Editing a minibinder against a DUF3870 domain

The target is a DUF3870 domain-containing protein from a Syntrophomonadaceae bacterium.

Target sequence: MQKEGLENKVKPENTSRELLFITGYGKLPLTSAASKVYEAIVVAVTIDPTTSIIVEADTNLVTGLGRNFLKGLIEGYCLELGVEGLEERLEKRYHGSARRALITALYNIYNRYVAYQKQASVEDLD

Starting binder: KEKRKYNEDYIIFDDDDPEQRRRARPLFRFLMALADIMQKKFFGSDDDGVDDDEFEEFERRLDKKLFRALATDDDGDGALEALEELLS

Structure prediction before any mutation:
């Protein structure tokens, strides 16, 4: 849409592209009998703060197919839509046992990104 | 203006700078080490349970150490050393 997205004079491409790197953490209960045994789940993302789009994501899951599938669900998501849309993607399309832990990690990431946005807005007014 | 590029929530890097991008790509390789640290600190056999507040506080400490190491522009070894300190 937008406004003259083709006009090179309005938005030159010579500006540095700064990305954010943010991690989020969750815990996955292992299926063994009820012992309080957990596995730590880490999700890391890079985010373009000018678009709020997640550029790259990765996780410490060990299966290659599950890891690549998860990257496909997360990368490209625009956080301006809220993290609930990303949660819904996982609820509908990710059926692994780590689903809740991954959602927790993504909420961590979202909250940290929102904190960045609030801080950046104040600094721009200066 | 603030020249600080990190805090406990995030680290900023310039994706157009090949050197910063080269440093940032290894961040994903530390995912297994981060998970191992969290596992040993909060899910080891000696603890009966993990307080949610203690878990969140350790997450912030872990991220701050990692992001500080990455921001100081070490050859990548500084980030690994910071993570290994949390395991000792």
């Amino acid at each position: 849409m937008q406004k003259e997205g083709l006009e090179n004079k309005v938005k030159p491409e010579n500006t540095s592209r700064e990305l954010l790197f943010i991690t989020g953490y969750g815990k996955l209960p292992l299926t063994s009998a009820a012992s309080k045994v957990y596995e730590a789940i880490v999700v890391a993302v890079t985010i373009d703060p000018t678009t709020s789009i997640i550029v790259e994501a990765d996780t410490n899951l060990v299966t290659g197919l599950g890891r690549n599938f998860l990257k496909g669900l997360i990368e490209g998501y625009c956080l301006e839509l809220g993290v609930e849309g990303l949660e819904e993607r996982l609820e509908k399309r990710y059926h692994g046992s780590a689903r809740r832990a991954l959602i927790t990690a993504l909420y961590n990431i979202y909250n940290r990104y929102v904190a960045y946005q609030k801080q950046a807005s104040v600094e721009d007014l200066d | 203006k603030e020249k600080r590029k990190y805090n406990e929530d995030y680290i900023i890097f310039d994706d157009d700078d090949p050197e910063q991008r080269r440093r940032a790509r290894p961040l994903f390789r530390f995912l297994m080490a981060l998970a191992d640290i969290m596992q040993k600190k909060f899910f080891g056999s000696d603890d009966d349970g993990v307080d949610d507040d203690e878990f969140e506080e350790f997450e912030r400490r872990l991220d701050k150490k990692l992001f500080r190491a990455l921001a100081t522009d070490d050859d990548g070894d500084g980030a690994l050393e910071a993570l290994e300190e949390l395991l000792s």

All structures and binding outcomes here were computed, and none was measured experimentally.

The first candidate was E8R/F13M/L31M/E59D. In the parent, the starting binder, E8 grazed target R112, F13 paired backbones with target L19, L31 packed on target V42, D58 and T59, and E59 lay on target Y25. The variant was predicted to lose much of its affinity. It had no reliable pose, leaving the cause unclear.

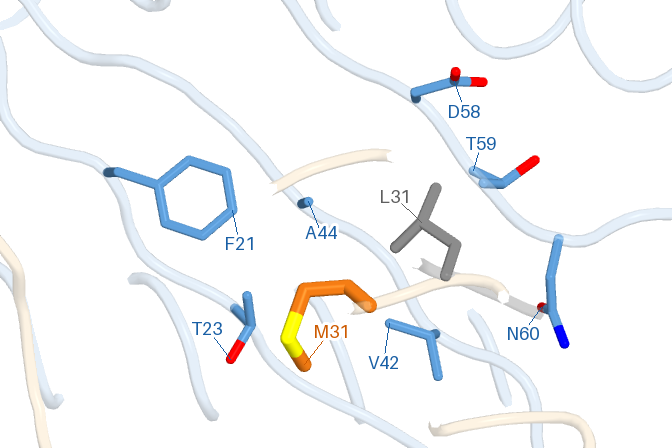
L31M near target F21, V42, D58 and T59, with old side chains gray, new ones orange and target residues blue. Only one of the repeated predictions is pictured each time, with dashes for its possible hydrogen bonds; the description keeps to bonds found in a majority of the models.

F13S/D15W/A35H/E59K changed F13 and E59 again, along with A35, which touched target N60, and D15, a loop residue that bonded to target R17 through backbone and charge. Introducing these edits sharply decreased predicted affinity. The model could not place the binder with confidence, though crowding by the larger side chains is one possibility.

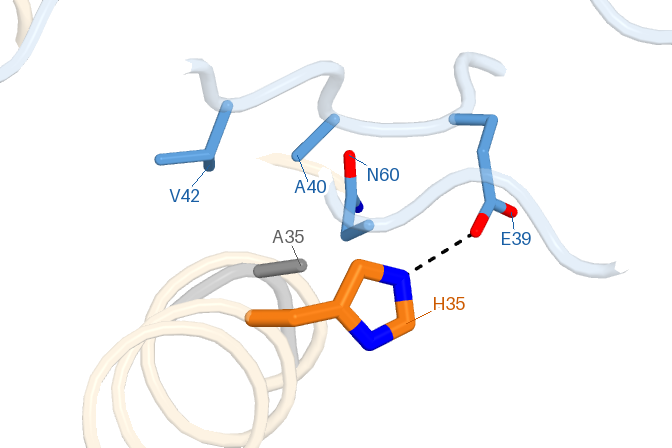
A35H near target E39, A40, V42 and N60.

F13L/A35P/D63S/F67Q reached further into the second helix, where D63 hydrogen-bonded to target T23 and Y25 and formed a salt bridge with target R112, while F67 packed on target F21. Predicted recognition was far poorer, with no settled pose. Proline may have disrupted the first helix, and serine cannot make a salt bridge.

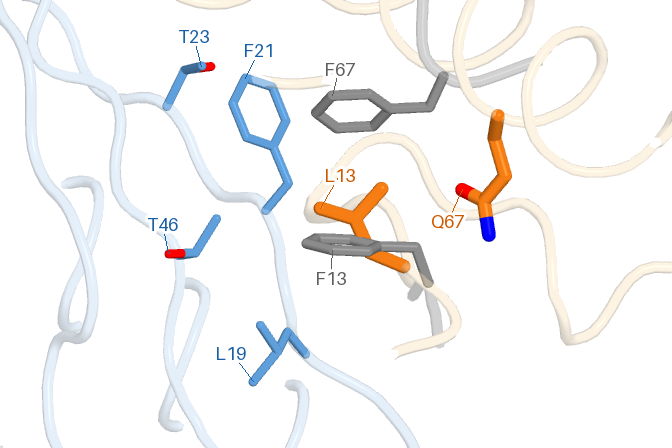
F13L/F67Q near target L19, F21, T23 and T46.

K5H/N7G/E8S/L34F combined three loop positions that made little or no contact with L34, which packed on target V42. The variant was predicted to bind far more weakly and had no dependable pose. Phenylalanine may be too bulky there, but the loop edits could also have mattered.

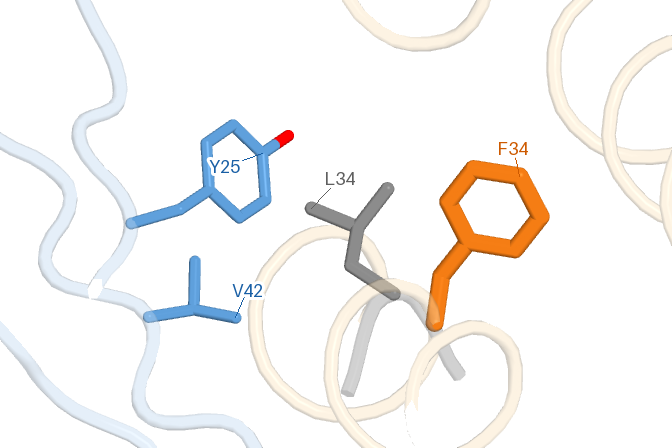
L34F near target Y25 and V42, with the variant overlaid on the parent's pose.

Y10S/L27H replaced Y10, which packed on target L20, I22 and Y116 and hydrogen-bonded to target Q119, and L27, which rested on target F21. The pair greatly decreased predicted affinity and left the pose uncertain. Both edits put polar groups against greasy surfaces, a plausible cost.

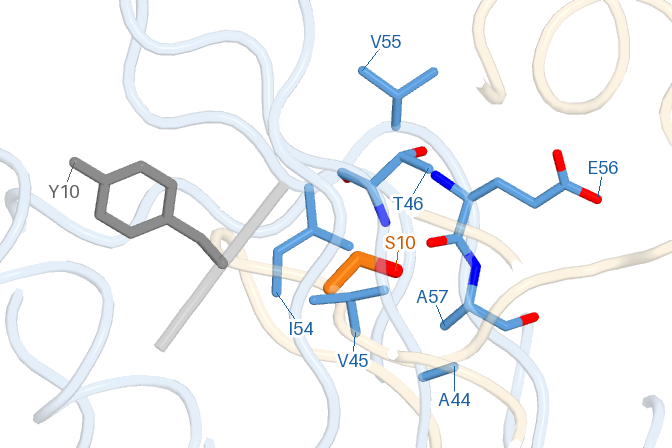
Y10S with target A44 to T46 and I54 to A57, the variant overlaid on the parent's pose.

In D16W/F28Y, the old aspartate hydrogen-bonded to the backbone of target R17, and the phenylalanine lay across target F21, A44, T46 and E56 to D58. Predicted recognition was much poorer, without a trustworthy pose. The enclosed site may have no room for a hydroxyl, although the tryptophan could share the blame.

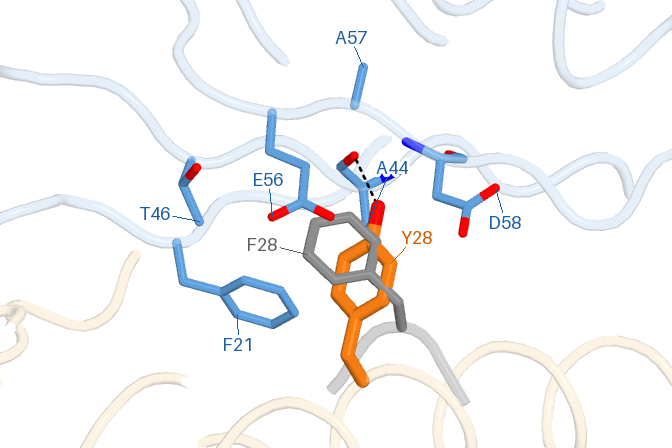
F28Y near target F21, A44, T46 and E56 to D58.

D15L/D53E changed D15, which packed on target R17 and L19 besides its salt bridge to R17, and D53, which made no lasting contact. The variant gained a great deal of predicted affinity and became the parent. L15 kept the backbone bond and packing, while binder D14 took over the salt bridge and F28 added target V45. E53 stayed clear of the target. Leucine probably suits L19 and the aliphatic stem of R17, though it was not tried alone.

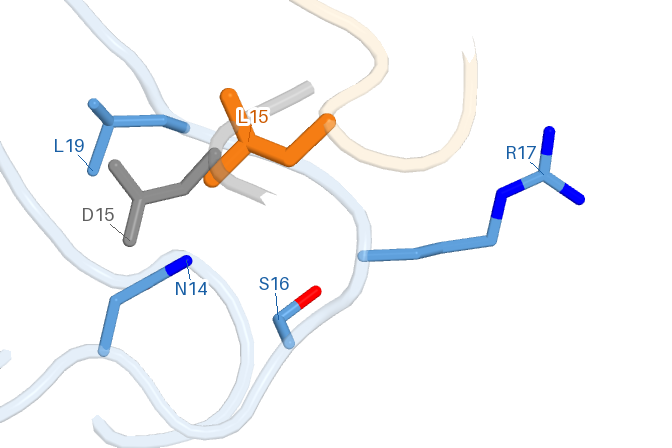
D15L near target N14, S16, R17 and L19.

I11V/Q39L altered I11, which paired backbones with target F21 and packed on it, and Q39, which hydrogen-bonded to the backbone of target Y38 and A40. These edits lowered predicted affinity steeply, and no convincing pose emerged. Leucine's side chain cannot make those hydrogen bonds, and valine may cover F21 less well.

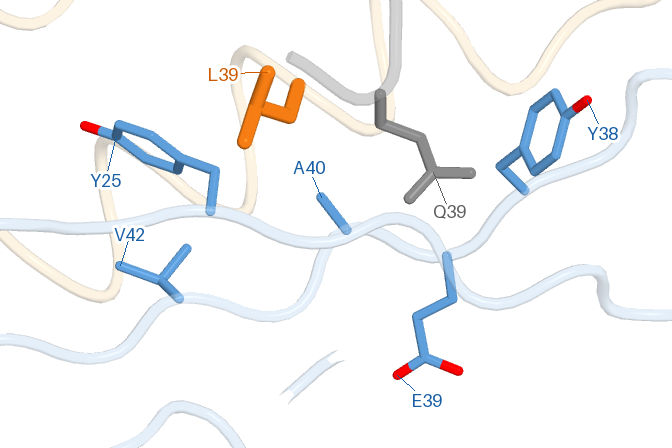
Q39L near target Y25, Y38, E39, A40 and V42.

D14N/V50G changed the aspartate now paired with target R17 and a loop valine with no steady contact. Predicted recognition was far poorer. Binder N14 only brushed target R17 and E18, and G50 remained out of contact. The lost salt bridge or a looser loop could have contributed.

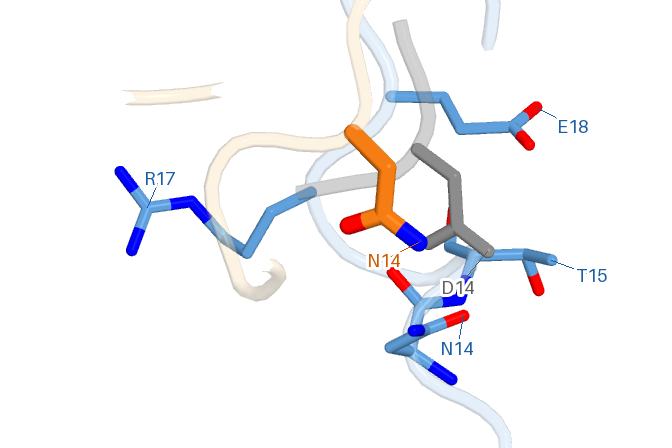
Binder D14N near target N14, T15, R17 and E18.

D14N/D51T/E59A/L62M repeated the edit at the R17 salt bridge and also changed D51, which had no stable contact, and E59 and L62, both on target Y25. This variant gained predicted affinity and became the parent. A59 and M62 still packed on Y25, while binder F55 gained target G26 and binder F43 gained target K27 and A40. The second helix may have seated better, but no single edit can be credited. The salt bridge was again absent, which casts suspicion on V50G in the previous candidate.

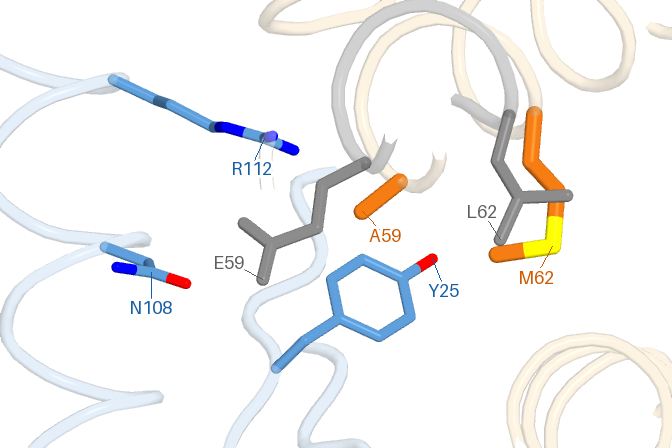
E59A/L62M near target Y25, N108 and R112.

D9N/I12V changed D9, a salt-bridge partner of target R112, and I12, which packed on target E18, L20 and Y116. Introducing them greatly decreased predicted affinity. N9 still touched R112 without the charge pairing, and the shorter V12 no longer reached Y116. Either loss could have weakened this end of the interface.

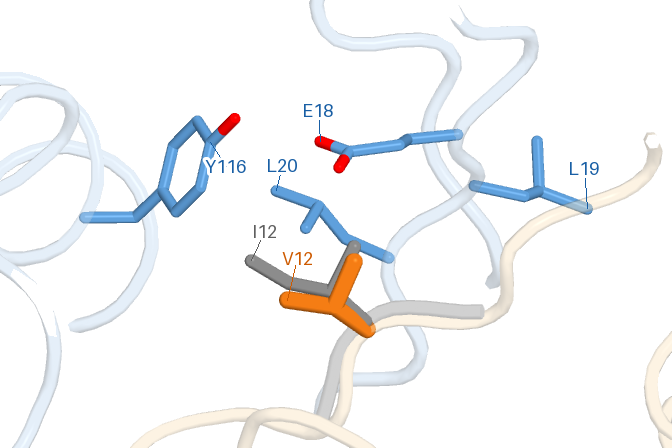
I12V near target E18, L19, L20 and Y116.

D9N/L15A/F28G/L31F took the charge from D9, trimmed L15 beside target R17 and L19, and changed F28 and L31, which together covered much of the target's sheet. Modelled recognition was much poorer. The pose shifted and the R112 salt bridge disappeared, although A15 kept its contacts. G28 scarcely met the target, and F31 packed on target F21 instead of its predecessor's partners. A ring at 31 apparently could not compensate for the one removed at 28.

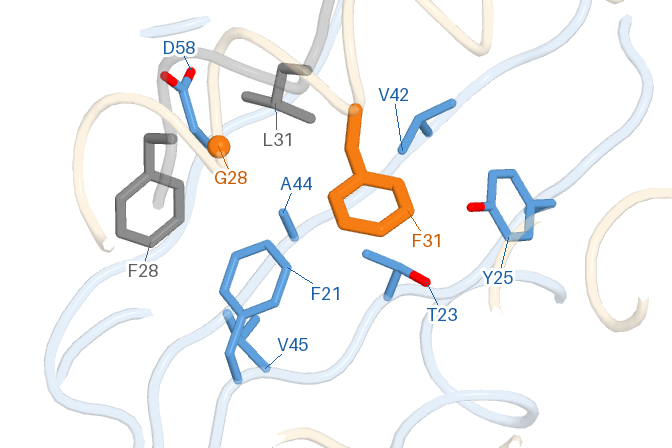
F28G/L31F near target F21, V42, A44, V45 and D58.

R4D/D9E reversed the charge of a loop residue without steady contacts and lengthened the aspartate paired with target R112. The variant was predicted to lose much affinity. D4 remained unengaged, and E9 touched R112 but made no salt bridge. Binder I12 also lost target Y116, and binder L31 left target D58 and T59. Side-chain length may matter as well as charge at 9, though R4D confounds the comparison.

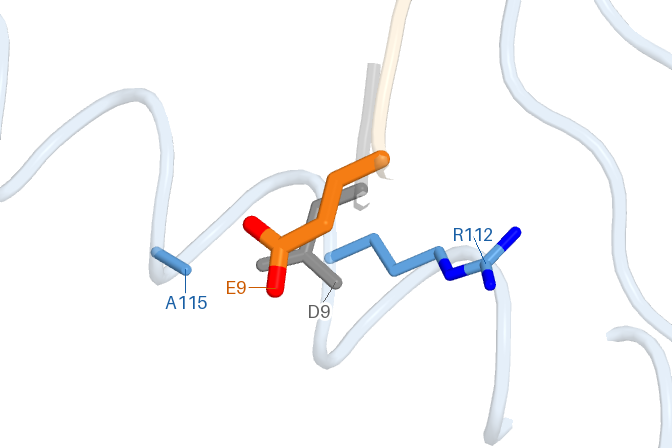
D9E near target R112 and A115.

I11V/I12H/F28V/V50A changed the strand isoleucines on target F21 and on target E18, L20 and Y116, the broadly packed F28, and the noncontacting V50. Together they caused a large drop in predicted affinity. V11 kept its backbone bond but stopped packing on F21, while V28 touched only target E56. H12 gained a hydrogen bond to E18 and A50 grazed target K36 and Y38, probably too little to offset the lost packing.

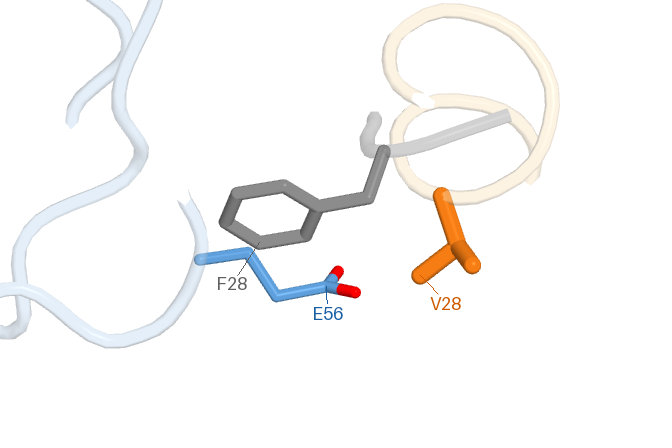
F28V near target E56, with the parent overlaid on the variant's pose.

E8P/F28K replaced E8, at the fringe of target R112, and the ring spanning target F21 to D58 across the sheet. Predicted recognition was far poorer, and the pose was unresolved. Burying lysine in that site is likely costly even with acids nearby, and proline may have constrained the loop.

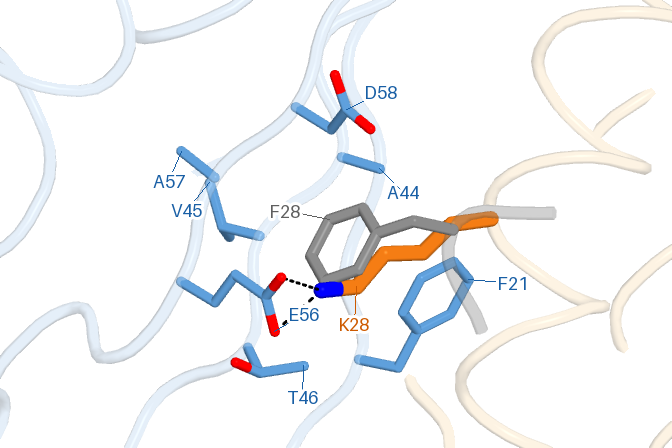
F28K near target F21, A44 to T46 and E56 to D58.

K3L/R4M/D16F/D63P changed two residues without steady contacts, D16, which by now only skimmed target R17, and D63, the partner of target T23, Y25 and R112. The variant was expected to bind far more weakly and could not be placed reliably. Proline is the natural suspect, since it removes the carboxylate and tends to break helices.

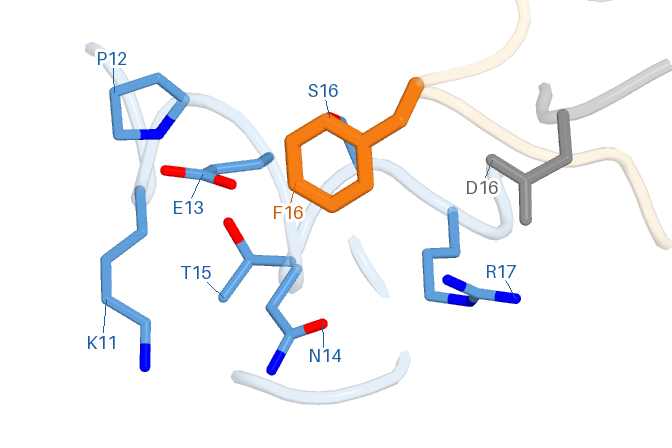
D16F near target K11 to R17, with the variant overlaid on the parent's pose.

N7G/L15E changed a loop asparagine with no persistent contact and returned an acid to the position against target R17 and L19. These edits sharply decreased predicted affinity. E15 formed a salt bridge with R17, but the pose shifted, with binder I12 losing target Y116 and binder L31 losing target D58 and T59. This fits a preference for leucine over an acid at 15, although glycine may also have loosened the loop.

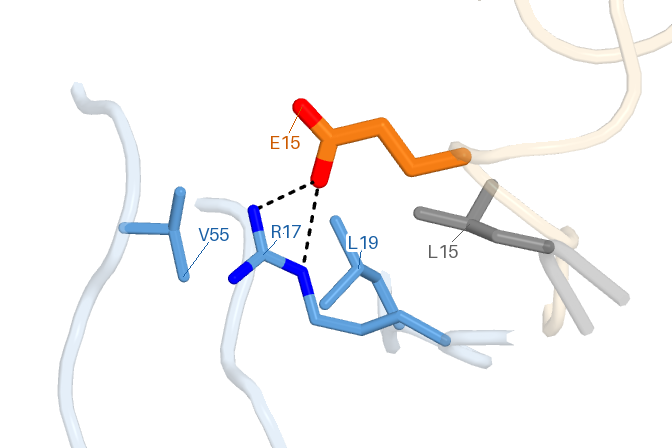
L15E near target R17, L19 and V55, with the parent overlaid on the variant's pose.

The best design carried D14N/D15L/D51T/D53E/E59A/L62M. It had a confidently modelled interface and was predicted to bind far better than the starting binder.

Final binder: KEKRKYNEDYIIFNLDDPEQRRRARPLFRFLMALADIMQKKFFGSDDDGVTDEEFEEFARRMDKKLFRALATDDDGDGALEALEELLS

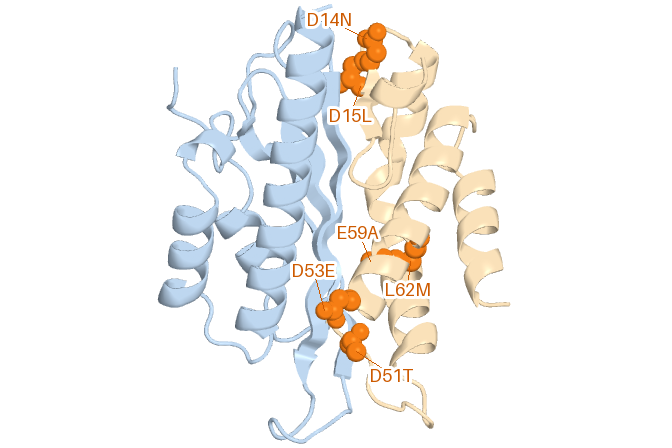
The whole final complex, with the target pale blue, the binder pale orange and side chains that differ from the start as orange spheres.

Because edits always came in groups, preferences at single positions remain inferences. The predictions favor a binder that pairs backbones with target F21, L19 and R17 through positions 11, 13 and 15, with isoleucine at 11 and 12, phenylalanine at 13, leucine at 15 and tyrosine at 10. They favor hydrophobic cover of the target's sheet, centered on binder F28 and L31 and supported by L27, L34 and F67, with a small residue at 35. Around target Y25 they favor nonpolar packing from binder M38, F55, A59 and M62.

The polar contacts worth keeping in these models are binder D9 and D63 with target R112, binder D52 with target K27, and binder Q39 with the backbone of target Y38 and A40. A salt bridge to target R17 appears dispensable. The predictions argue against shrinking F28 or making it polar, shortening the strand isoleucines, replacing D9 even conservatively, and putting proline into either helix.